Biochemist: The target is a HAD family hydrolase from Chloroflexota: MNIYFDCDYTLITWDGKLRPKVEDTFRKLKEDGHDIYVWSGVGIRWLEVRRHNLEQYVTDCFHKPLFDYERKMQEFGIDPRPDIIVDDYLEITRFFGGIRITPYVYEKLDDRDMDKVYQFISSVSSNQRPDFTLNS

The starting binder is a nanobody: EVQLVESGGGLVQPGGSLRLSCAASGFTIIDYIMSWVRQAPGKGLEWVSYITDPDGITNYADSVKGRFTISRDNSKNTLYLQMNSLRAEDTASYYCARHDRFEAGGIVWGQGTLVTVSS

Co-folded model of the target and the binder:
């Protein structure tokens, strides 16, 4: 599957600290044969991916559509289309299909929501799924 | 103009209670992650609590869990922090903050309100 992760508040805090278990989750997803993409409304975030030593797992980075999703997908040259997205923003997960993850705003080292993301992806097929909110 | 204005701070005895308010203007608080952050004298910033948009899921630092409650009144565009069982170590300036998930490092801070817990 082509799996798209949002950056801010999904993978990192407001000040750029990495959410627990991100690397472990990315590694396991790659071992399972998935392709991982990172997208952000801020722009193309290769610098953040490199800062956290995640570049070996990430196939590409894109500017994320914030509205008018289908037209913006073409405008931003986003290919392949997401099969599942992981995002803290509920509306976009309902549109594309995926997992609403609880926002990771401040560093909390016992956060385990990335493990739940991996478990969900492992249990489902590549078809789009109804969104759900992870609760801790 | 985006503004956050805190109020409700003051002097209180240990074991007492206070309710802080954060009046927001220039935006709608349900559309943003809102938080409380405090700074004790001579210390760095310590996050206290946040509430998620739009579903209102709450999170607390371990140091305040069970004693403090974050809430919002969307009709008044106001964020609250109910602080119970106050301790001397809760003495700090308390700041309201708005987080923008679409702007890296995008935080709007209030001016703060001072809470002093002293016998």
């Amino acid at each position: 599957m082509n799996i798209y992760f949002d950056c801010d508040y999904t993978l990192i805090t407001w000040d750029g600290k990495l959410r627990p278990k991100v690397e472990d989750t990315f590694r396991k997803l790659k071992e399972d044969g998935h392709d991982i993409y990172v997208w952000s409304g801020v722009g193309i975030r290769w610098l953040e991916v490199r800062r956290h030593n995640l570049e070996q797992y990430v196939t590409d980075c894109f500017h994320k559509p914030l509205f008018d999703y289908e037209r913006k997908m073409q405008e931003f040259g986003i290919d392949p289309r997401p099969d599942i997205i992981v995002d803290d923003y509920l509306e976009i997960t309902r549109f594309f299909g995926g997992i609403r993850i609880t926002p990771y705003v401040y560093e909390k080292l016992d956060d385990r929501d990335m493990d739940k993301v991996y478990q969900f992806i492992s249990s489902v097929s590549s078809n789009q799924r109804p969104d759900f909110t992870l609760n801790s | 103009e985006v503004q956050l204005v805190e109020s409700g701070g003051g002097l209180v005895q240990p074991g007492g209670s206070l309710r802080l308010s954060c009046a927001a203007s220039g935006f709608t608080i349900i559309d943003y992650i809102m938080s409380w952050v405090r700074q004790a004298p001579g210390k760095g910033l310590e996050w206290v609590s946040y509430i998620t948009d739009p579903d209102g899921i709450t999170n607390y630092a371990d140091s305040v869990k069970g004693r403090f409650t974050i809430s919002r009144d969307n009709s008044k565009n106001t964020l609250y922090l109910q602080m119970n069982s106050l301790r001397a170590e809760d003495t700090a300036s308390y700041y309201c903050a708005r987080h923008d998930r679409f702007e890296a490092g995008g935080i709007v801070w209030g001016q703060g309100t001072l809470v002093t817990v002293s016998s």

Where do they meet?

Structural biologist: Mostly on target loops. With each chain numbered sequentially, binder Ser35, Val37, Trp47, Tyr50 and His99 surround target Tyr106. CDR2 meets target Arg100 and Pro103, while CDR3 reaches target Tyr9, Trp14, Leu66 and Tyr89. All the structures and outcomes here are computed, not measured.

Biochemist: Is the first step, S35Y, good or bad for binding?

Structural biologist: Very bad, by prediction. Ser35 in CDR1 touches target Tyr106 and hydrogen-bonds to it. With tyrosine there, no reliable binding arrangement emerges, probably because the ring has no room.

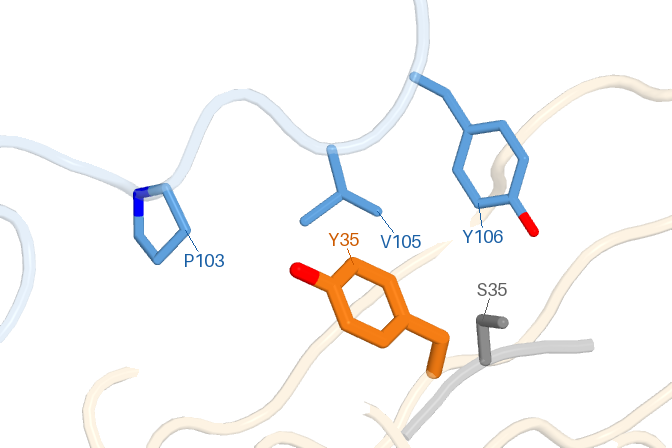
S35Y near target Pro103, Val105 and Tyr106, with the old side chain gray, the new one orange and target residues blue. These views use one predicted model apiece and draw its polar contacts as dashes; a bond that most other predictions lack is treated as absent in the text.

Biochemist: Does Y50W/I57P/R101M tighten or loosen the modelled complex?

Structural biologist: It loosens it greatly. Binder Tyr50 originally hydrogen-bonds to target Pro103's backbone, binder Arg101 forms a salt bridge with target Asp88, and binder Ile57 makes no lasting contact. The variant's placement is uncertain, and no single replacement can be blamed.

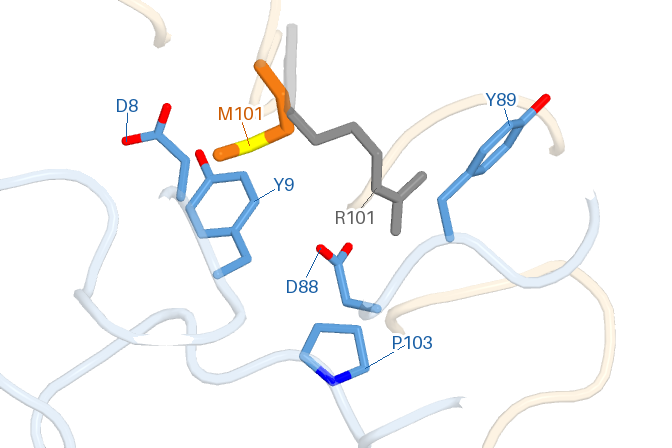
R101M, overlaid on the earlier design's pose, near target Tyr9, Asp88 and Tyr89.

Biochemist: Is I33L/T52K/I107Q a tighter or looser binder than the start?

Structural biologist: Much looser in the prediction, with no dependable pose. Beforehand, binder Ile33 and Thr52 lie against target Pro103, and binder Ile107 against target Trp14. Charged or polar groups may suit these nonpolar contacts poorly.

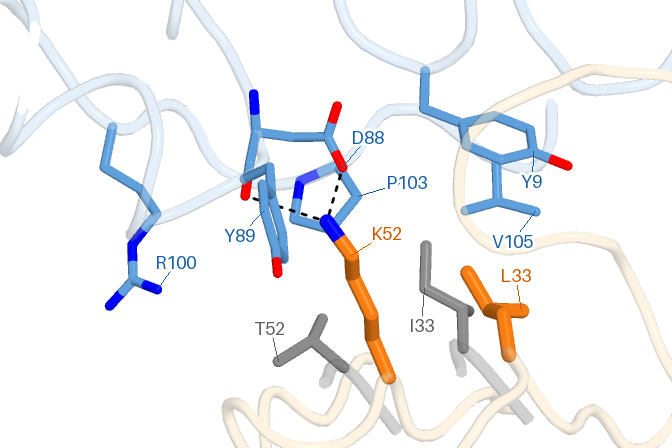
I33L and T52K near target Arg100, Pro103 and Val105.

Biochemist: If I introduce T52Y/G106D, does binding go down?

Structural biologist: No, predicted binding holds about steady. Binder Tyr52 still touches target Pro103 and adds hydrogen bonding to target Asp88, while binder Asp106 finds no steady partner. Hydrogen bonds from binder Asp53 to target Arg100 and binder His99 to target Tyr9 disappear, perhaps offsetting the gains. Neither replacement is kept.

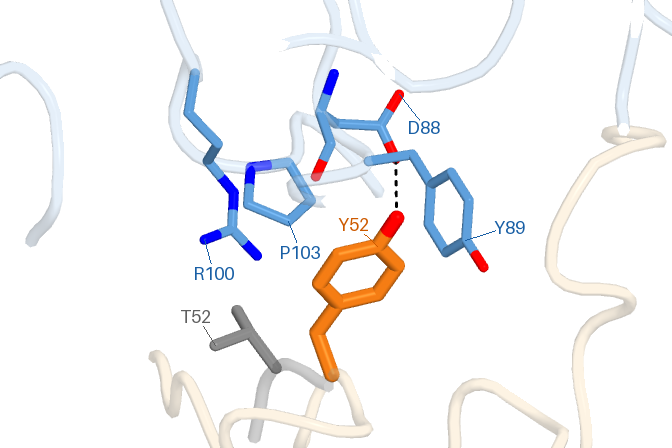
T52Y near target Asp88, Arg100 and Pro103.

Biochemist: H99Y/D100Y in CDR3: good or bad?

Structural biologist: Very bad in the model, which cannot place it reliably. Binder His99 hydrogen-bonds to target Tyr9 and Tyr106, whereas binder Asp100 only grazes that Tyr9. Losing the histidine seems the likelier cause, though this step cannot separate them.

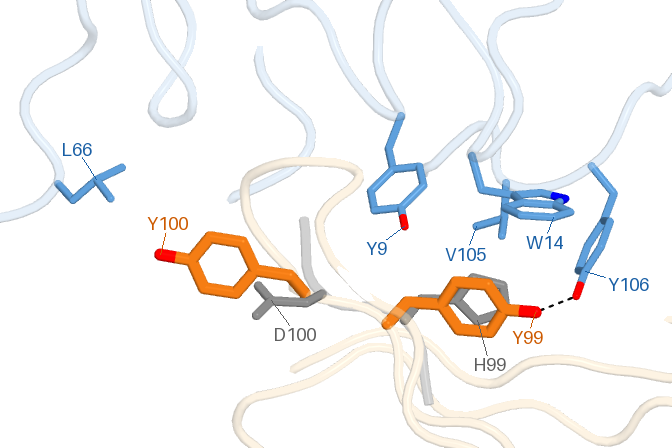
H99Y/D100Y near target Tyr9, Trp14 and Tyr106.

Biochemist: Does T52Y alone tighten or loosen the complex?

Structural biologist: It loosens the computed complex. The ring now rests on target Thr102 and Pro103 without bonding to target Asp88, and the same binder Asp53 and His99 hydrogen bonds vanish. The comparison suggests that G106D compensates in the earlier pair.

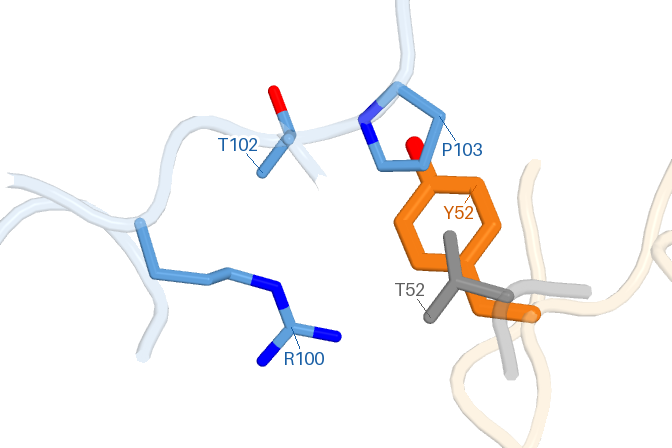
T52Y near target Arg100, Thr102 and Pro103.

Biochemist: Is S35L tighter or looser?

Structural biologist: Far looser, by prediction, with no settled pose. Leucine cannot make serine's hydrogen bond to target Tyr106, and like tyrosine it adds bulk to what looks like a cramped spot.

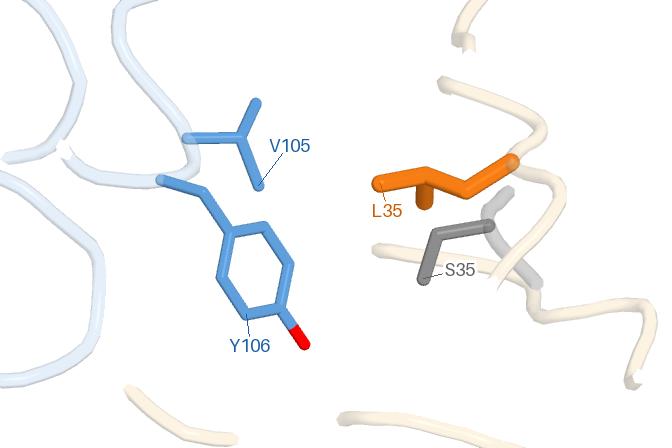
S35L near target Val105 and Tyr106.

Biochemist: Does binding drop with S35A/T52S/E103D?

Structural biologist: No, it is predicted to rise. Binder Ala35 still touches target Tyr106, so serine's hydrogen bond appears dispensable. Binder Ser52 stays against target Pro103, and binder Asp103 has no steady contact. Elsewhere, binder Tyr50 gains a hydrogen bond to target Val105's backbone, and binder Asp62 a salt bridge to target Lys108. Smaller side chains may let the surfaces settle together, though none earns individual credit. All three carry forward in the best design so far.

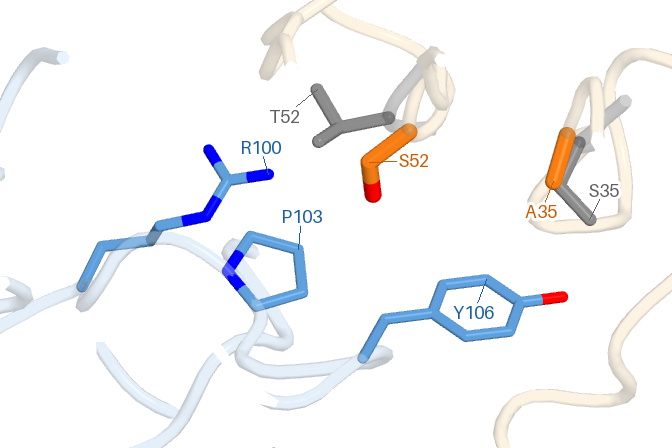
T52S and S35A near target Arg100, Pro103 and Tyr106.

Biochemist: On that background, is I33M/S52V/D55W good or bad?

Structural biologist: Very bad, computationally, leaving the pose unresolved. It removes binder Asp55's salt bridge to target Arg100 and reshapes side chains touching target Tyr9, Pro103 and Val105. Any of these could matter.

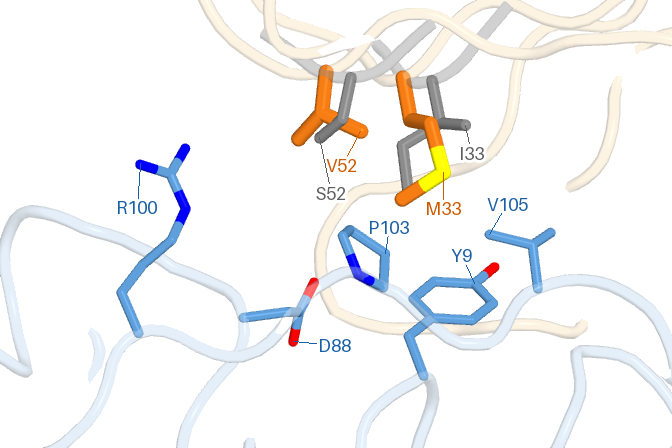
I33M and S52V near target Tyr9, Pro103 and Val105.

Biochemist: Does I33Q/Y50H tighten or loosen things?

Structural biologist: It sharply loosens the modelled complex, and the new contacts are uncertain. Glutamine puts a polar group where binder Ile33 meets target Tyr9 and Val105. Histidine is probably too short to reproduce binder Tyr50's hydrogen bonds to the target backbone.

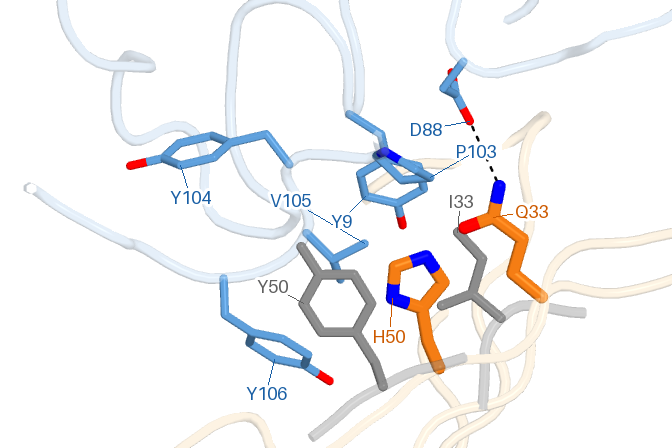
Y50H and I33Q near target Tyr9, Pro103 and Val105.

Biochemist: Is Y50H/F102L tighter or looser than the best design so far?

Structural biologist: Much looser, the model says. Binder His50 touches target Val105 but loses the backbone hydrogen bonds and the contacts with target Pro103 and Tyr106. Binder Phe102 lies against target Leu66 and Tyr89, whereas leucine merely brushes that Leu66. Both positions lose contact, so both may contribute.

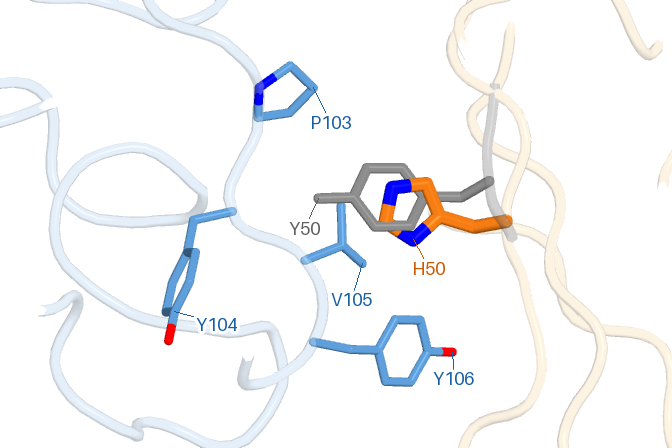
Y50H near target Pro103, Val105 and Tyr106.

Biochemist: If I introduce I57F, does binding fall?

Structural biologist: No, predicted binding goes up. In CDR2, Ile57 touches target Arg100, while phenylalanine lies against target Thr102 and Pro103. Aromatic rings often stack well on proline, which may explain the gain. Binder Asn59 also picks up contact with target Lys108. I57F is kept.

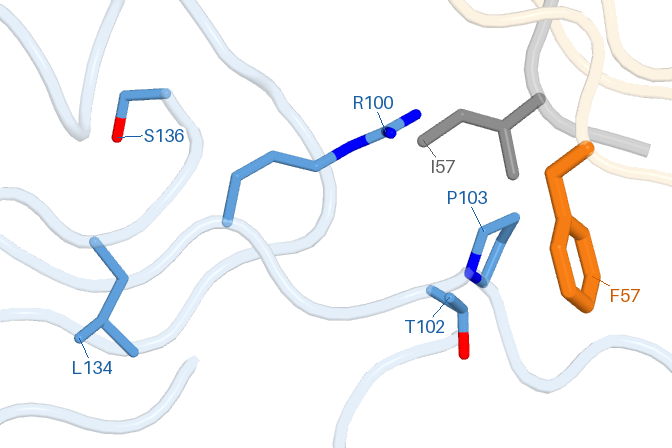
I57F near target Arg100, Thr102 and Pro103.

Biochemist: Good or bad: P54I/N59D?

Structural biologist: Very bad, by prediction. Binder Asp59 gains a salt bridge to target Lys108, but binder Asp62 loses its own, so the lysine may simply trade partners. Binder Tyr50 also loses its bond to target Val105's backbone. Binder Pro54 only skims target Leu90 and isoleucine makes no steady contact, but the proline might help shape CDR2.

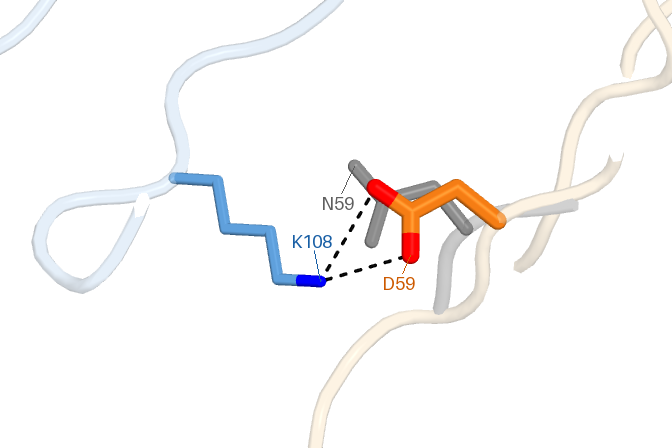
N59D near target Lys108.

Biochemist: Does A35F/S52G tighten or loosen the modelled complex?

Structural biologist: It loosens it severely, giving no trustworthy pose. Phenylalanine probably crowds target Tyr106, consistent with the tyrosine and leucine results. Binder Ser52 by now has only glancing contacts, though glycine could make its loop more flexible.

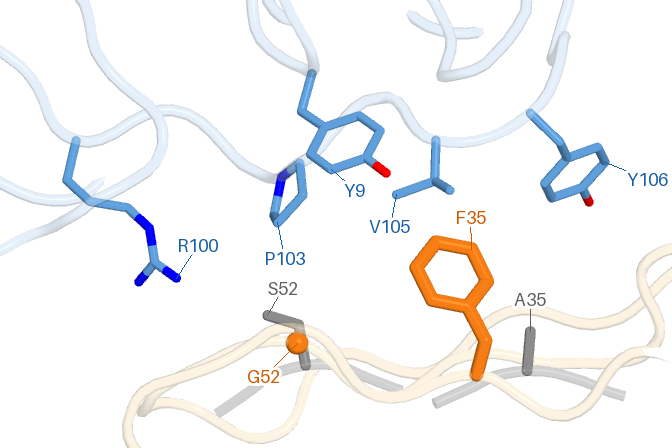
A35F/S52G near target Arg100, Pro103 and Tyr106.

Biochemist: Is G106D/I107V tighter or looser?

Structural biologist: Tighter in the prediction, and both carry forward. Binder Val107 touches target Trp14 as isoleucine does, and neither glycine nor aspartate at binder position 106 has a steady partner. The contacts don't explain the gain.

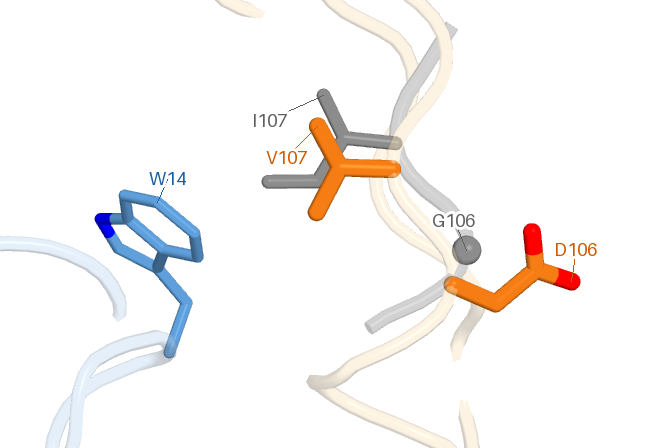
I107V and G106D with target Trp14.

Biochemist: Does binding go down with H99S?

Structural biologist: Yes, predicted binding drops steeply, and the pose becomes uncertain. Binder His99 nestles against target Trp14, Val105 and Tyr106, hydrogen-bonding to the last. Serine is presumably too small to span them.

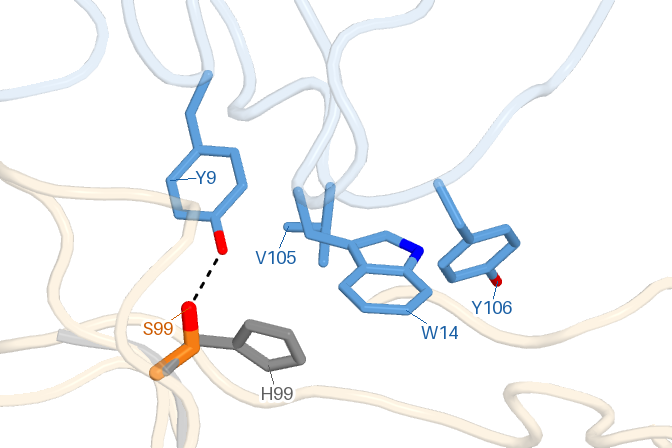
H99S near target Trp14, Val105 and Tyr106.

Biochemist: Is A35V/R101Y good or bad?

Structural biologist: Bad, in the model. Binder Val35 still touches target Tyr106, but binder Val37 no longer does, hinting that even modest bulk displaces the ring. Binder Tyr101 gives up arginine's contact with target Tyr89 and only grazes target Tyr9 and Asp88. Either replacement could be responsible.

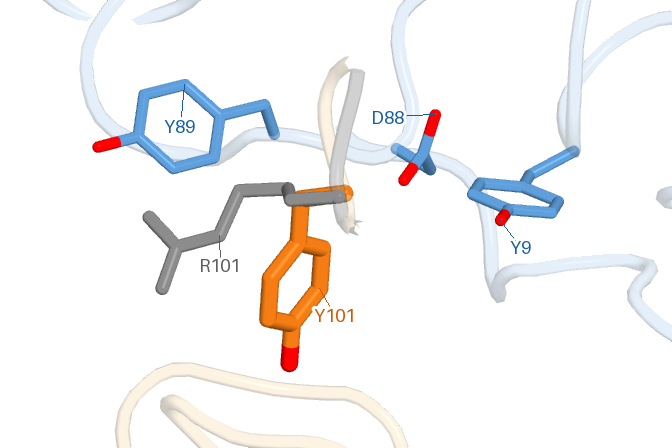
R101Y near target Tyr9, Asp88 and Tyr89.

Biochemist: Which design comes out best overall?

Structural biologist: The one carrying S35A/T52S/I57F/E103D/G106D/I107V. It is predicted to bind far better than the start, with a confidently modelled interface: EVQLVESGGGLVQPGGSLRLSCAASGFTIIDYIMAWVRQAPGKGLEWVSYISDPDGFTNYADSVKGRFTISRDNSKNTLYLQMNSLRAEDTASYYCARHDRFDAGDVVWGQGTLVTVSS

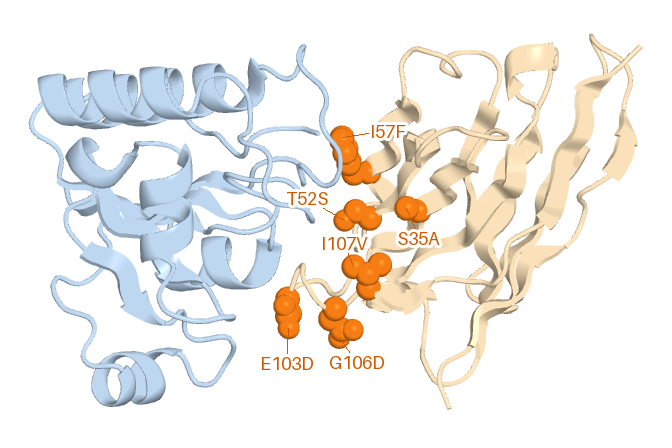
The final complex, with the target pale blue, the binder pale orange and side chains that differ from the start as orange spheres.

Biochemist: So what does this target want from a binder?

Structural biologist: The predictions favor a snug pocket for target Tyr106, built from a small residue at binder position 35, framework Val37 and Trp47, and His99. They favor binder Tyr50 for reaching the backbone of target Pro103 and Val105, and an aromatic ring at binder position 57 against target Thr102 and Pro103.

Around that core, the best design keeps nonpolar binder Ile33, Phe102 and Val107 against target Val105, Tyr89 and Trp14, respectively. Its acidic Asp55 and Asp62 pair with target Arg100 and Lys108.

The predictions argue against bulk at binder position 35, shrinking His99, or introducing Tyr52 alone. Replacing binder Tyr50 also looks risky, although that evidence comes only from combined replacements.